Ranked nanobody variants against a DUF7344 domain-containing protein

The target is a DUF7344 domain-containing protein from Haloarcula: MNQHEQPAKTPQLSSEQLDTLLRALAAEPRRMIYTYLAEHDSATIAELTDVVVGWTKARGRATDACNWDETRTALHHRHLPVLAAAGIVSYDADQQTATLVSLPPSTAEVLATILELDGETDHGD

The starting nanobody, numbered sequentially rather than by an antibody scheme, is: QLQLVESGGGLVQAGGSMRLSCAASRNVTSYIMGWHRQAPGKQRELVAKILFRFTDYADSVKGRFTISRDNTKNTVYLQMNSLKVEDTAVYYCAAFDYKTKELYWGQGTQVTVSS

This is the structural model for those sequences.
Amino acid sequence: MNQHEQPAKTPQLSSEQLDTLLRALAAEPRRMIYTYLAEHDSATIAELTDVVVGWTKARGRATDACNWDETRTALHHRHLPVLAAAGIVSYDADQQTATLVSLPPSTAEVLATILELDGETDHGD
Amino acid sequence: QLQLVESGGGLVQAGGSMRLSCAASRNVTSYIMGWHRQAPGKQRELVAKILFRFTDYADSVKGRFTISRDNTKNTVYLQMNSLKVEDTAVYYCAAFDYKTKELYWGQGTQVTVSS
Repeated sequence: MNQHEQPAKTPQLSSEQLDTLLRALAAEPRRMIYTYLAEHDSATIAELTDVVVGWTKARGRATDACNWDETRTALHHRHLPVLAAAGIVSYDADQQTATLVSLPPSTAEVLATILELDGETDHGD
Repeated sequence: QLQLVESGGGLVQAGGSMRLSCAASRNVTSYIMGWHRQAPGKQRELVAKILFRFTDYADSVKGRFTISRDNTKNTVYLQMNSLKVEDTAVYYCAAFDYKTKELYWGQGTQVTVSS
């Protein structure tokens, strides 16, 4: 086969893998958690809880029912396990620490793209 | 502590555009930055907020206003397009430190949209 006559193909992500990533990032708290870890590599559940609660309260409403303890509980029992099951975050429940999983470049590119599209702030650089 | 200074307000015709700037006295990368506005006789309301690449907007401005930030200049922007008379208000920059729960405000800048 003549290599210069065929385009390079690197299909590294199956349809099933893509569906898994999209489901894992379908909730705003999980997108915030992943984005925070992408910048900091690891964080305690307390740090992640601060970010999620802070974003909610920054809406300027005093009647926010989302309290810190309830948010932490949801991160511990639902959000971090969902991210861990998707293979993009490692959650040590005993240490209460989440760490970004080192991923194949194709997977990391897809995640970065999803997060950029979701948080689009395009204003014409 | 943290000082926020708004600029860019003024008079603009309906249908026009305007960009507000908010200069921070130090790095605000870890802050939830936002724009609020207060029209005469009304309560201050959130217009837009940004944290990392996440943005959120009031329904009344979606599709017309864009919040952005330049962390190298410690500056947050509000690009306002298709302005309406109802957008007339004093616009305030806000910074919320989600770790300490401290909230900082700028002095405000007047935006007046004439028909």

Every structure and verdict on binding here is computed, not measured.

1. The binder's Asp56, in CDR2, grazes target Trp55 and Arg59, while its CDR3 Tyr98 rests on target Asp50 and Val51. Could you let me know whether Asp56→Glu with Tyr98→Phe tends to improve or spoil predicted binding? It seems to do neither, so the start remains the parent sequence, the one on which further swaps are made. Phe98 keeps both contacts and adds target Tyr36, suggesting that the hydroxyl is dispensable. Glu56 sits near the like-charged target Glu28, which may offset any gain.

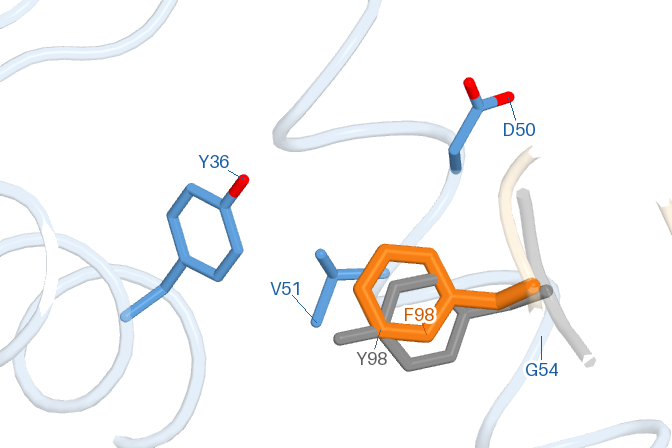
Tyr98→Phe beside target Tyr36, Asp50 and Val51, with the old side chain gray, the new one orange and target residues blue. Throughout, dashed lines are the polar contacts of just the one model drawn; the discussion ignores those that don't recur across predictions.

2. In CDR2, Phe54 lies against target Arg31, Met32, Thr35 and Trp55, and in CDR3, Phe96 covers target Gly54. True or false: with Phe54→Tyr and Phe96→Tyr, predicted binding falls below that of the parent sequence? False; it is predicted to be far better, and both swaps carry forward. Both rings keep their contacts, and Tyr54 adds hydrogen bonds to target Arg31 and Asp118. A hydroxyl plausibly suits this charged rim of a hydrophobic patch, though neither swap is tested alone.

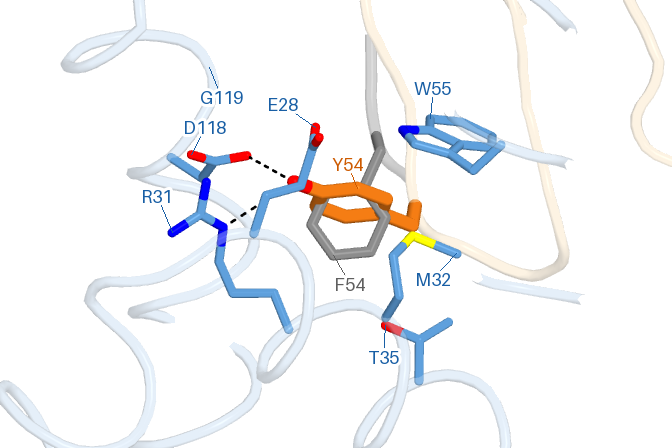
Phe54→Tyr among target Arg31, Met32, Thr35, Trp55 and Asp118.

3. The binder's Tyr54 now hydrogen-bonds to target Arg31 and Asp118, and its Tyr96 lies on target Gly54. Could you help me check whether the version with Tyr54→Arg and Tyr96→His is a better binder? No, it is predicted to be far poorer, and is dropped. The nanobody docks differently, with Arg54 forming a salt bridge to target Glu47 and His96 finding no lasting partner. Losing both tyrosines may remove the anchors of the earlier arrangement.

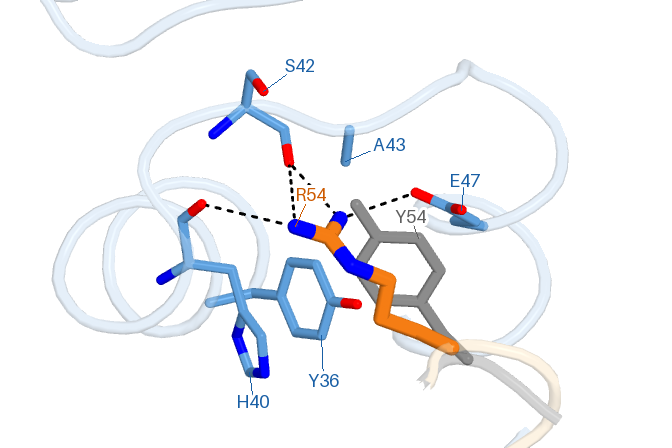
Tyr54→Arg near target Tyr36, His40, Ser42 and Glu47, with the old binder laid onto the new pose.

4. Ser30, in CDR1, has no stable contact with the target, whereas the binder's Tyr54 bonds to target Arg31 and Asp118. In your opinion, do Ser30→Gly and Tyr54→Lys push predicted affinity up or down? Neither direction, it seems, and the parent sequence stays. Gly30 is no more engaged than the serine. Lys54 lies along target Met32 and Trp55 and forms salt bridges with target Glu28 and Asp118, which probably make up for the lost ring despite the positive target Arg31 nearby.

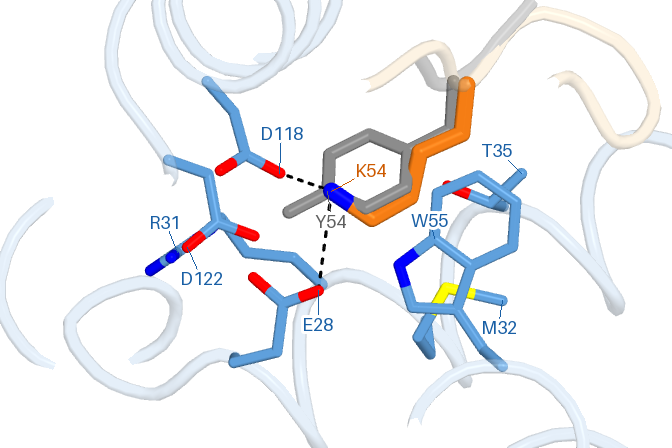
Tyr54→Lys among target Glu28, Arg31, Met32, Trp55 and Asp118.

5. In CDR3, Tyr96 covers target Gly54 and Lys101 just brushes target Asp50. Is it true, as my colleague thinks, that the design with Tyr96→Trp and Lys101→Thr binds more poorly than the parent sequence? Yes, far more poorly by prediction, so it is set aside. No reliable complex emerges to explain why. Tryptophan could be too bulky here, or losing the positive charge near target Asp50 could matter.

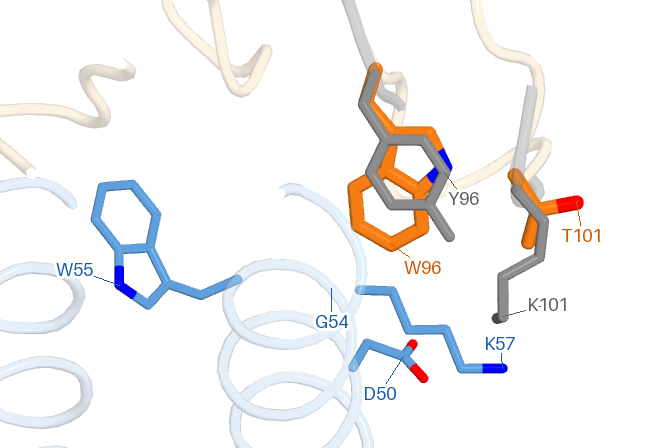
Tyr96→Trp and Lys101→Thr laid onto the earlier design's pose, near target Asp50, Gly54, Trp55 and Lys57.

6. Leu51, in CDR2, leans on target Trp55, next to the target Gly54 beneath the binder's Tyr96. Could you kindly advise whether Leu51→Met with Tyr96→Ser weakens or strengthens the grip? It greatly weakens the predicted grip, and neither swap is kept. The binder's placement is too uncertain to read contacts from. Glycine leaves backbone exposed for a flat ring to cover, and serine may be too small for that job, although methionine could share the blame.

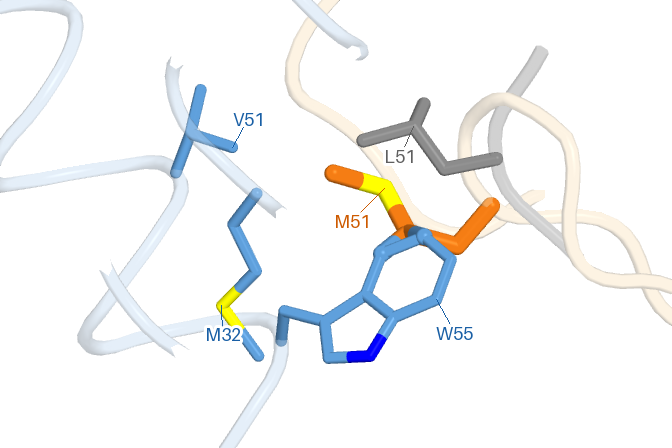
Leu51→Met beside target Met32, Val51 and Trp55.

7. Ile32, in CDR1, nestles against target Gly54, Trp55 and Ala58, while the binder's Lys101 skims target Asp50. Would you tell me whether Ile32→Gln with Lys101→His tends to improve or spoil binding? It is predicted to spoil it badly, leaving the parent sequence in place. With no dependable docking, the cause is open, but a polar amide would be costly to bury in the largely nonpolar spot that isoleucine fills.

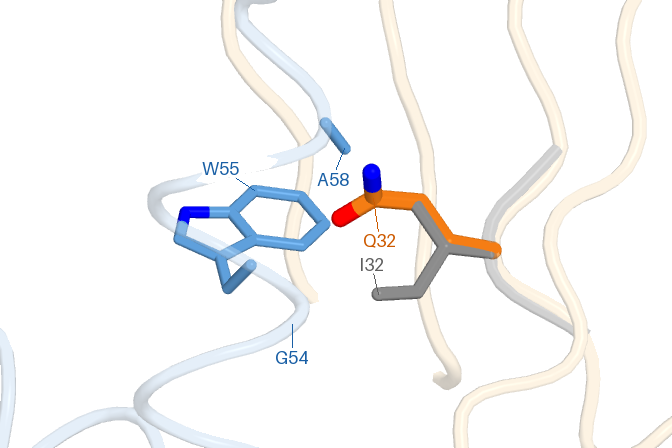
Ile32→Gln laid onto the earlier design's pose, beside target Gly54, Trp55 and Ala58.

8. The binder's Leu51 presses on target Trp55, and its CDR3 Lys99 only just reaches target Tyr36. True or false: with Leu51→Thr and Lys99→Leu, the design no longer binds as well as the parent sequence? True, it is predicted to bind far less well, and is discarded. Its position on the target is unresolved. Threonine, shorter and more polar than leucine, may cover the tryptophan poorly, though the other swap cannot be cleared.

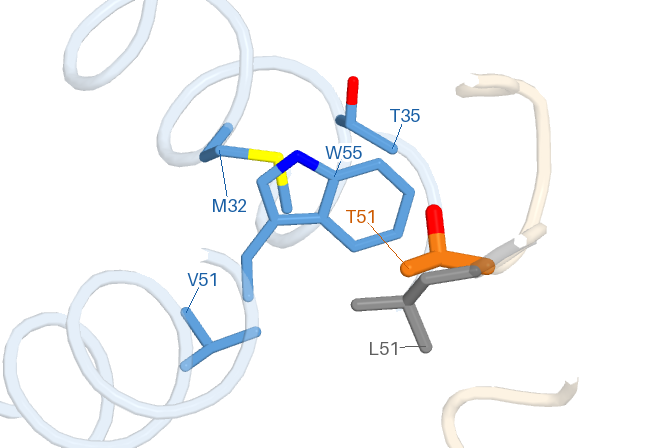
Leu51→Thr beside target Met32, Thr35, Val51 and Trp55.

9. The binder's Leu51 and Tyr96 meet target Trp55 and Gly54, respectively. May I check with you whether the version with Leu51→Ile and Tyr96→Asp outdoes the parent sequence? No, it is a much poorer binder by prediction and goes no further. There is no trustworthy complex to inspect. Aspartate trades a ring for a negative charge facing an acid-rich target, and isoleucine branches closer to the backbone than leucine, so either could disturb the fit.

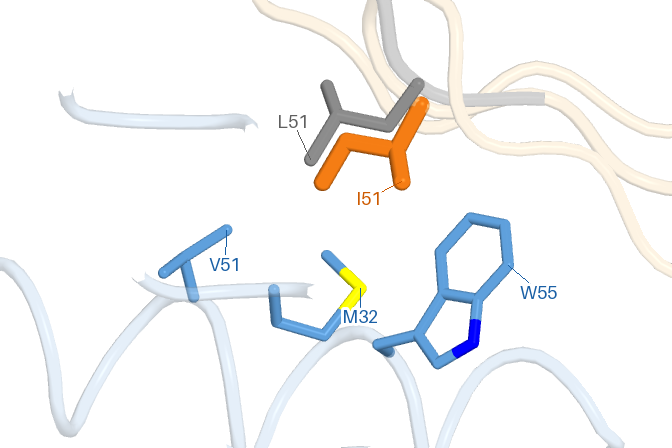
Leu51→Ile beside target Met32, Val51 and Trp55.

10. The binder's Tyr54 spans target Arg31, Met32, Thr35, Trp55 and Asp118, and its Tyr96 sits over target Gly54. Would you expect Tyr54→Asn and Tyr96→Asn to push affinity up or down? Sharply down, in the prediction, so the parent sequence stands. The nanobody shifts, with Asn54 hydrogen-bonding to target Tyr36 and the backbone of target Glu47, and Asn96 scarcely meeting target Glu39. Two short amides probably cannot fill the space the rings leave.

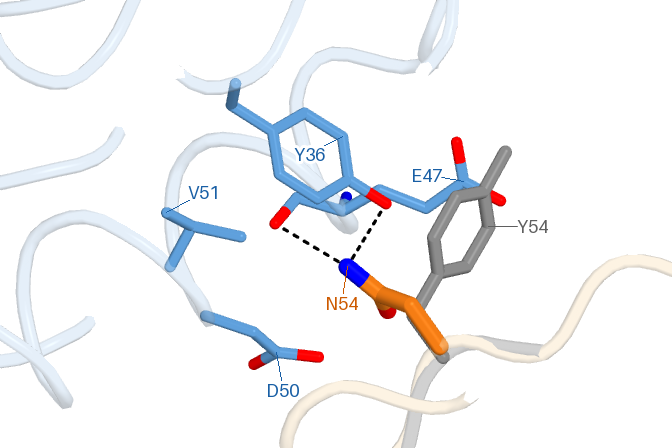
Tyr54→Asn near target Tyr36, Glu47, Asp50 and Val51, with the old binder laid onto the new pose.

11. In CDR3, Tyr96 touches target Gly54, and Tyr98 lies against target Tyr36, Asp50 and Val51. My colleague thinks Tyr96→Phe with Tyr98→Trp makes for poorer binding; is that so? Yes, predicted binding is far poorer, and both swaps are left behind. No well-defined complex shows why. Phe96 is compatible with docking in the starting design, which casts suspicion on the bulk of Trp98, but the lost hydroxyl at 96 may also count.

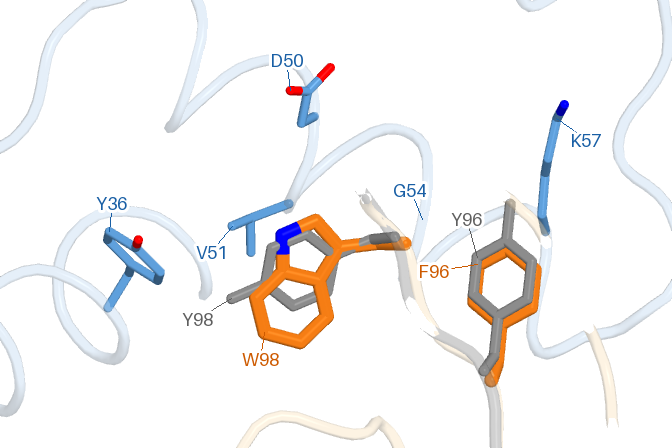
Tyr98→Trp and Tyr96→Phe near target Tyr36, Asp50, Val51, Gly54 and Lys57.

12. The binder's Ser30 lacks a steady partner, and its Tyr54 bonds to target Arg31 and Asp118. Could you advise me whether Ser30→Asp with Tyr54→Lys loosens or tightens the grip? It tightens the predicted grip, and this design becomes the parent sequence. Asp30 hydrogen-bonds to target His40, while Lys54 again pairs with target Glu28 and Asp118. Design 4 differs only in having Gly30 and brings no gain, so the aspartate and its new bond are the likely source.

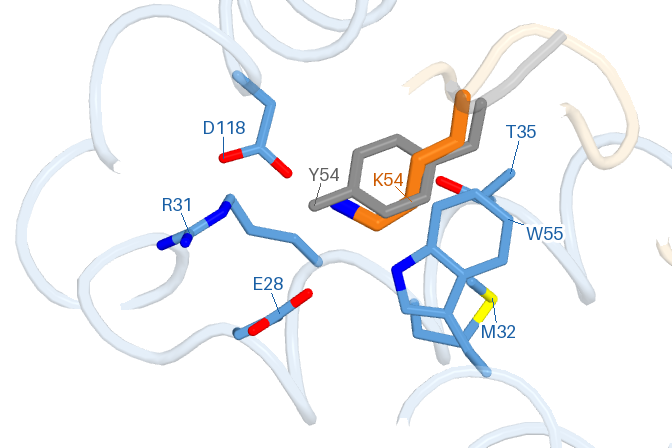
Tyr54→Lys beside target Glu28, Arg31, Met32, Thr35, Trp55 and Asp118.

13. In CDR2, Leu51 now touches target Met32 as well as Trp55, while the binder's Tyr57 makes no regular contact. Could you tell me whether Leu51→Lys with Tyr57→Phe tends to improve or spoil binding? It spoils predicted binding severely and is not adopted. The binder cannot be placed with any certainty. Burying a charge against methionine and tryptophan seems the likelier problem, though Phe57 could affect the binder's own structure.

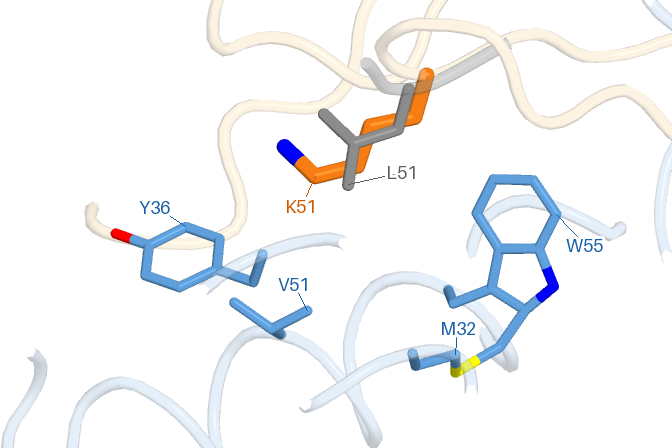
Leu51→Lys beside target Met32, Tyr36, Val51 and Trp55.

14. In CDR3, Tyr98 rests on target Tyr36, Asp50 and Val51, and Leu103 has no consistent contact. True or false: with Tyr98→Phe and Leu103→Phe, the design binds less well than the parent sequence? False; it is predicted to bind better, and both swaps carry forward. Phe98 keeps the same neighbours, and Phe103 reaches target Ala58 and Gly60. Elsewhere, the binder's Phe52 gains target His40, and its Arg53 meets target Glu116 and forms a salt bridge with target Glu109. Since design 1 includes Phe98 without a gain, the added reach of Phe103 is the likelier cause, though it is not isolated.

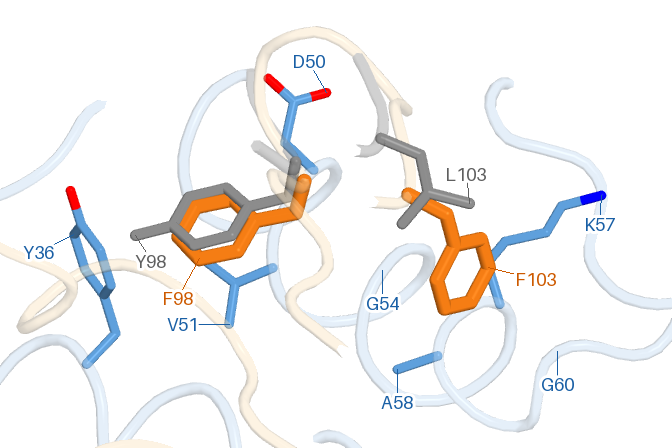
Tyr98→Phe and Leu103→Phe with target Tyr36, Asp50, Val51, Ala58 and Gly60.

15. Lys49, in CDR2, bonds to the backbone of target Trp55 and pairs with target Glu120, but lies near the positive target Arg59. The binder's Phe98 meets target Tyr36, Asp50 and Val51. Could you help me decide whether Lys49→Asn with Phe98→Met gives a better binder? No, the two are predicted to be on par, and the parent sequence stays. Asn49 still touches target Trp55 and bonds to the backbone of target Ala58, while Met98 loses only target Tyr36. Relief from charge repulsion may balance the lost contacts, including those with target Glu120.

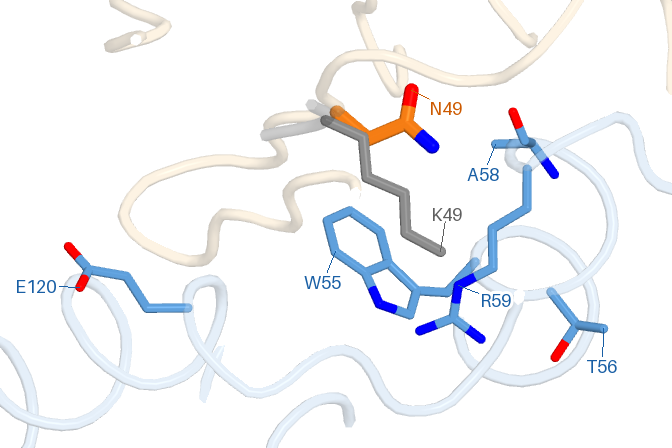
Lys49→Asn among target Trp55, Ala58, Arg59 and Glu120.

16. The binder's Asp30 hydrogen-bonds to target His40, and its CDR2 Phe52 spreads across target Thr35, Tyr36, Glu39 and His40. In your view, do Asp30→Tyr and Phe52→Val move affinity up or down? Far down, by prediction, and neither swap is retained. Tyr30 touches the histidine without the hydrogen bond, and Val52 reaches only target Thr35 and Glu39. The binder's Arg53 also loses its salt bridge to target Glu109. A new one between binder Lys99 and target Glu47 apparently cannot repay these losses.

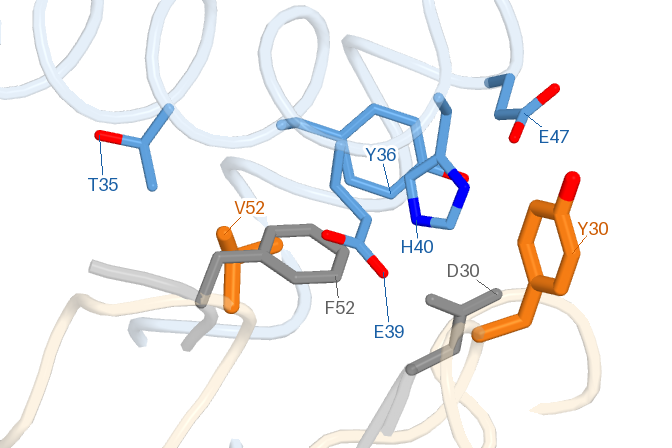
Phe52→Val and Asp30→Tyr near target Thr35, Tyr36, Glu39, His40 and Glu47.

Design 14 ranks best overall and is predicted to bind far better than the start. It carries Ser30→Asp, Phe54→Lys, Phe96→Tyr, Tyr98→Phe and Leu103→Phe: QLQLVESGGGLVQAGGSMRLSCAASRNVTDYIMGWHRQAPGKQRELVAKILFRKTDYADSVKGRFTISRDNTKNTVYLQMNSLKVEDTAVYYCAAYDFKTKEFYWGQGTQVTVSS

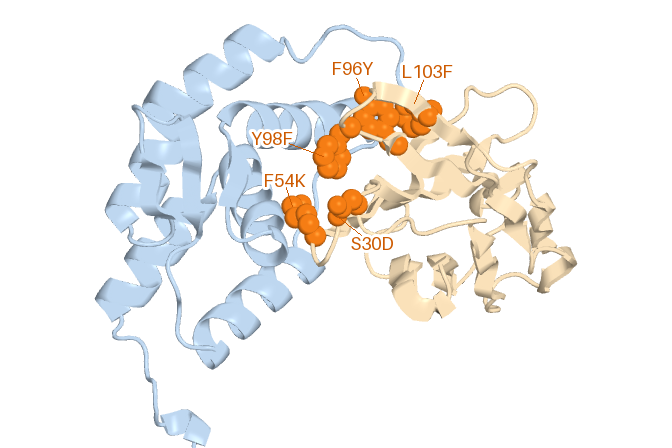
The whole final complex, with the target pale blue, the binder pale orange and side chains that differ from the start as orange spheres.

The predictions favor a binder that covers target Gly54, Trp55 and Ala58 with nonpolar and aromatic side chains, here Ile32, Leu51, Tyr96 and Phe103. Beside these, they favor a large ring at binder position 52, across target Thr35 and Tyr36, and Asp30 as a hydrogen-bond partner for target His40. Binder position 54 suits tyrosine or lysine, each offering a hydrophobic body to target Met32 and Trp55 and a polar tip to target Asp118. There appears to be more freedom at binder position 98, which takes tyrosine, phenylalanine or methionine, and at 49, which takes lysine or asparagine.

The predictions argue against replacing the binder's Leu51 or Tyr96, even conservatively, and against a polar side chain at 32, a small one at 52 or tryptophan at 98. Each of these warnings rests on paired swaps, so the blame on any single position remains an inference.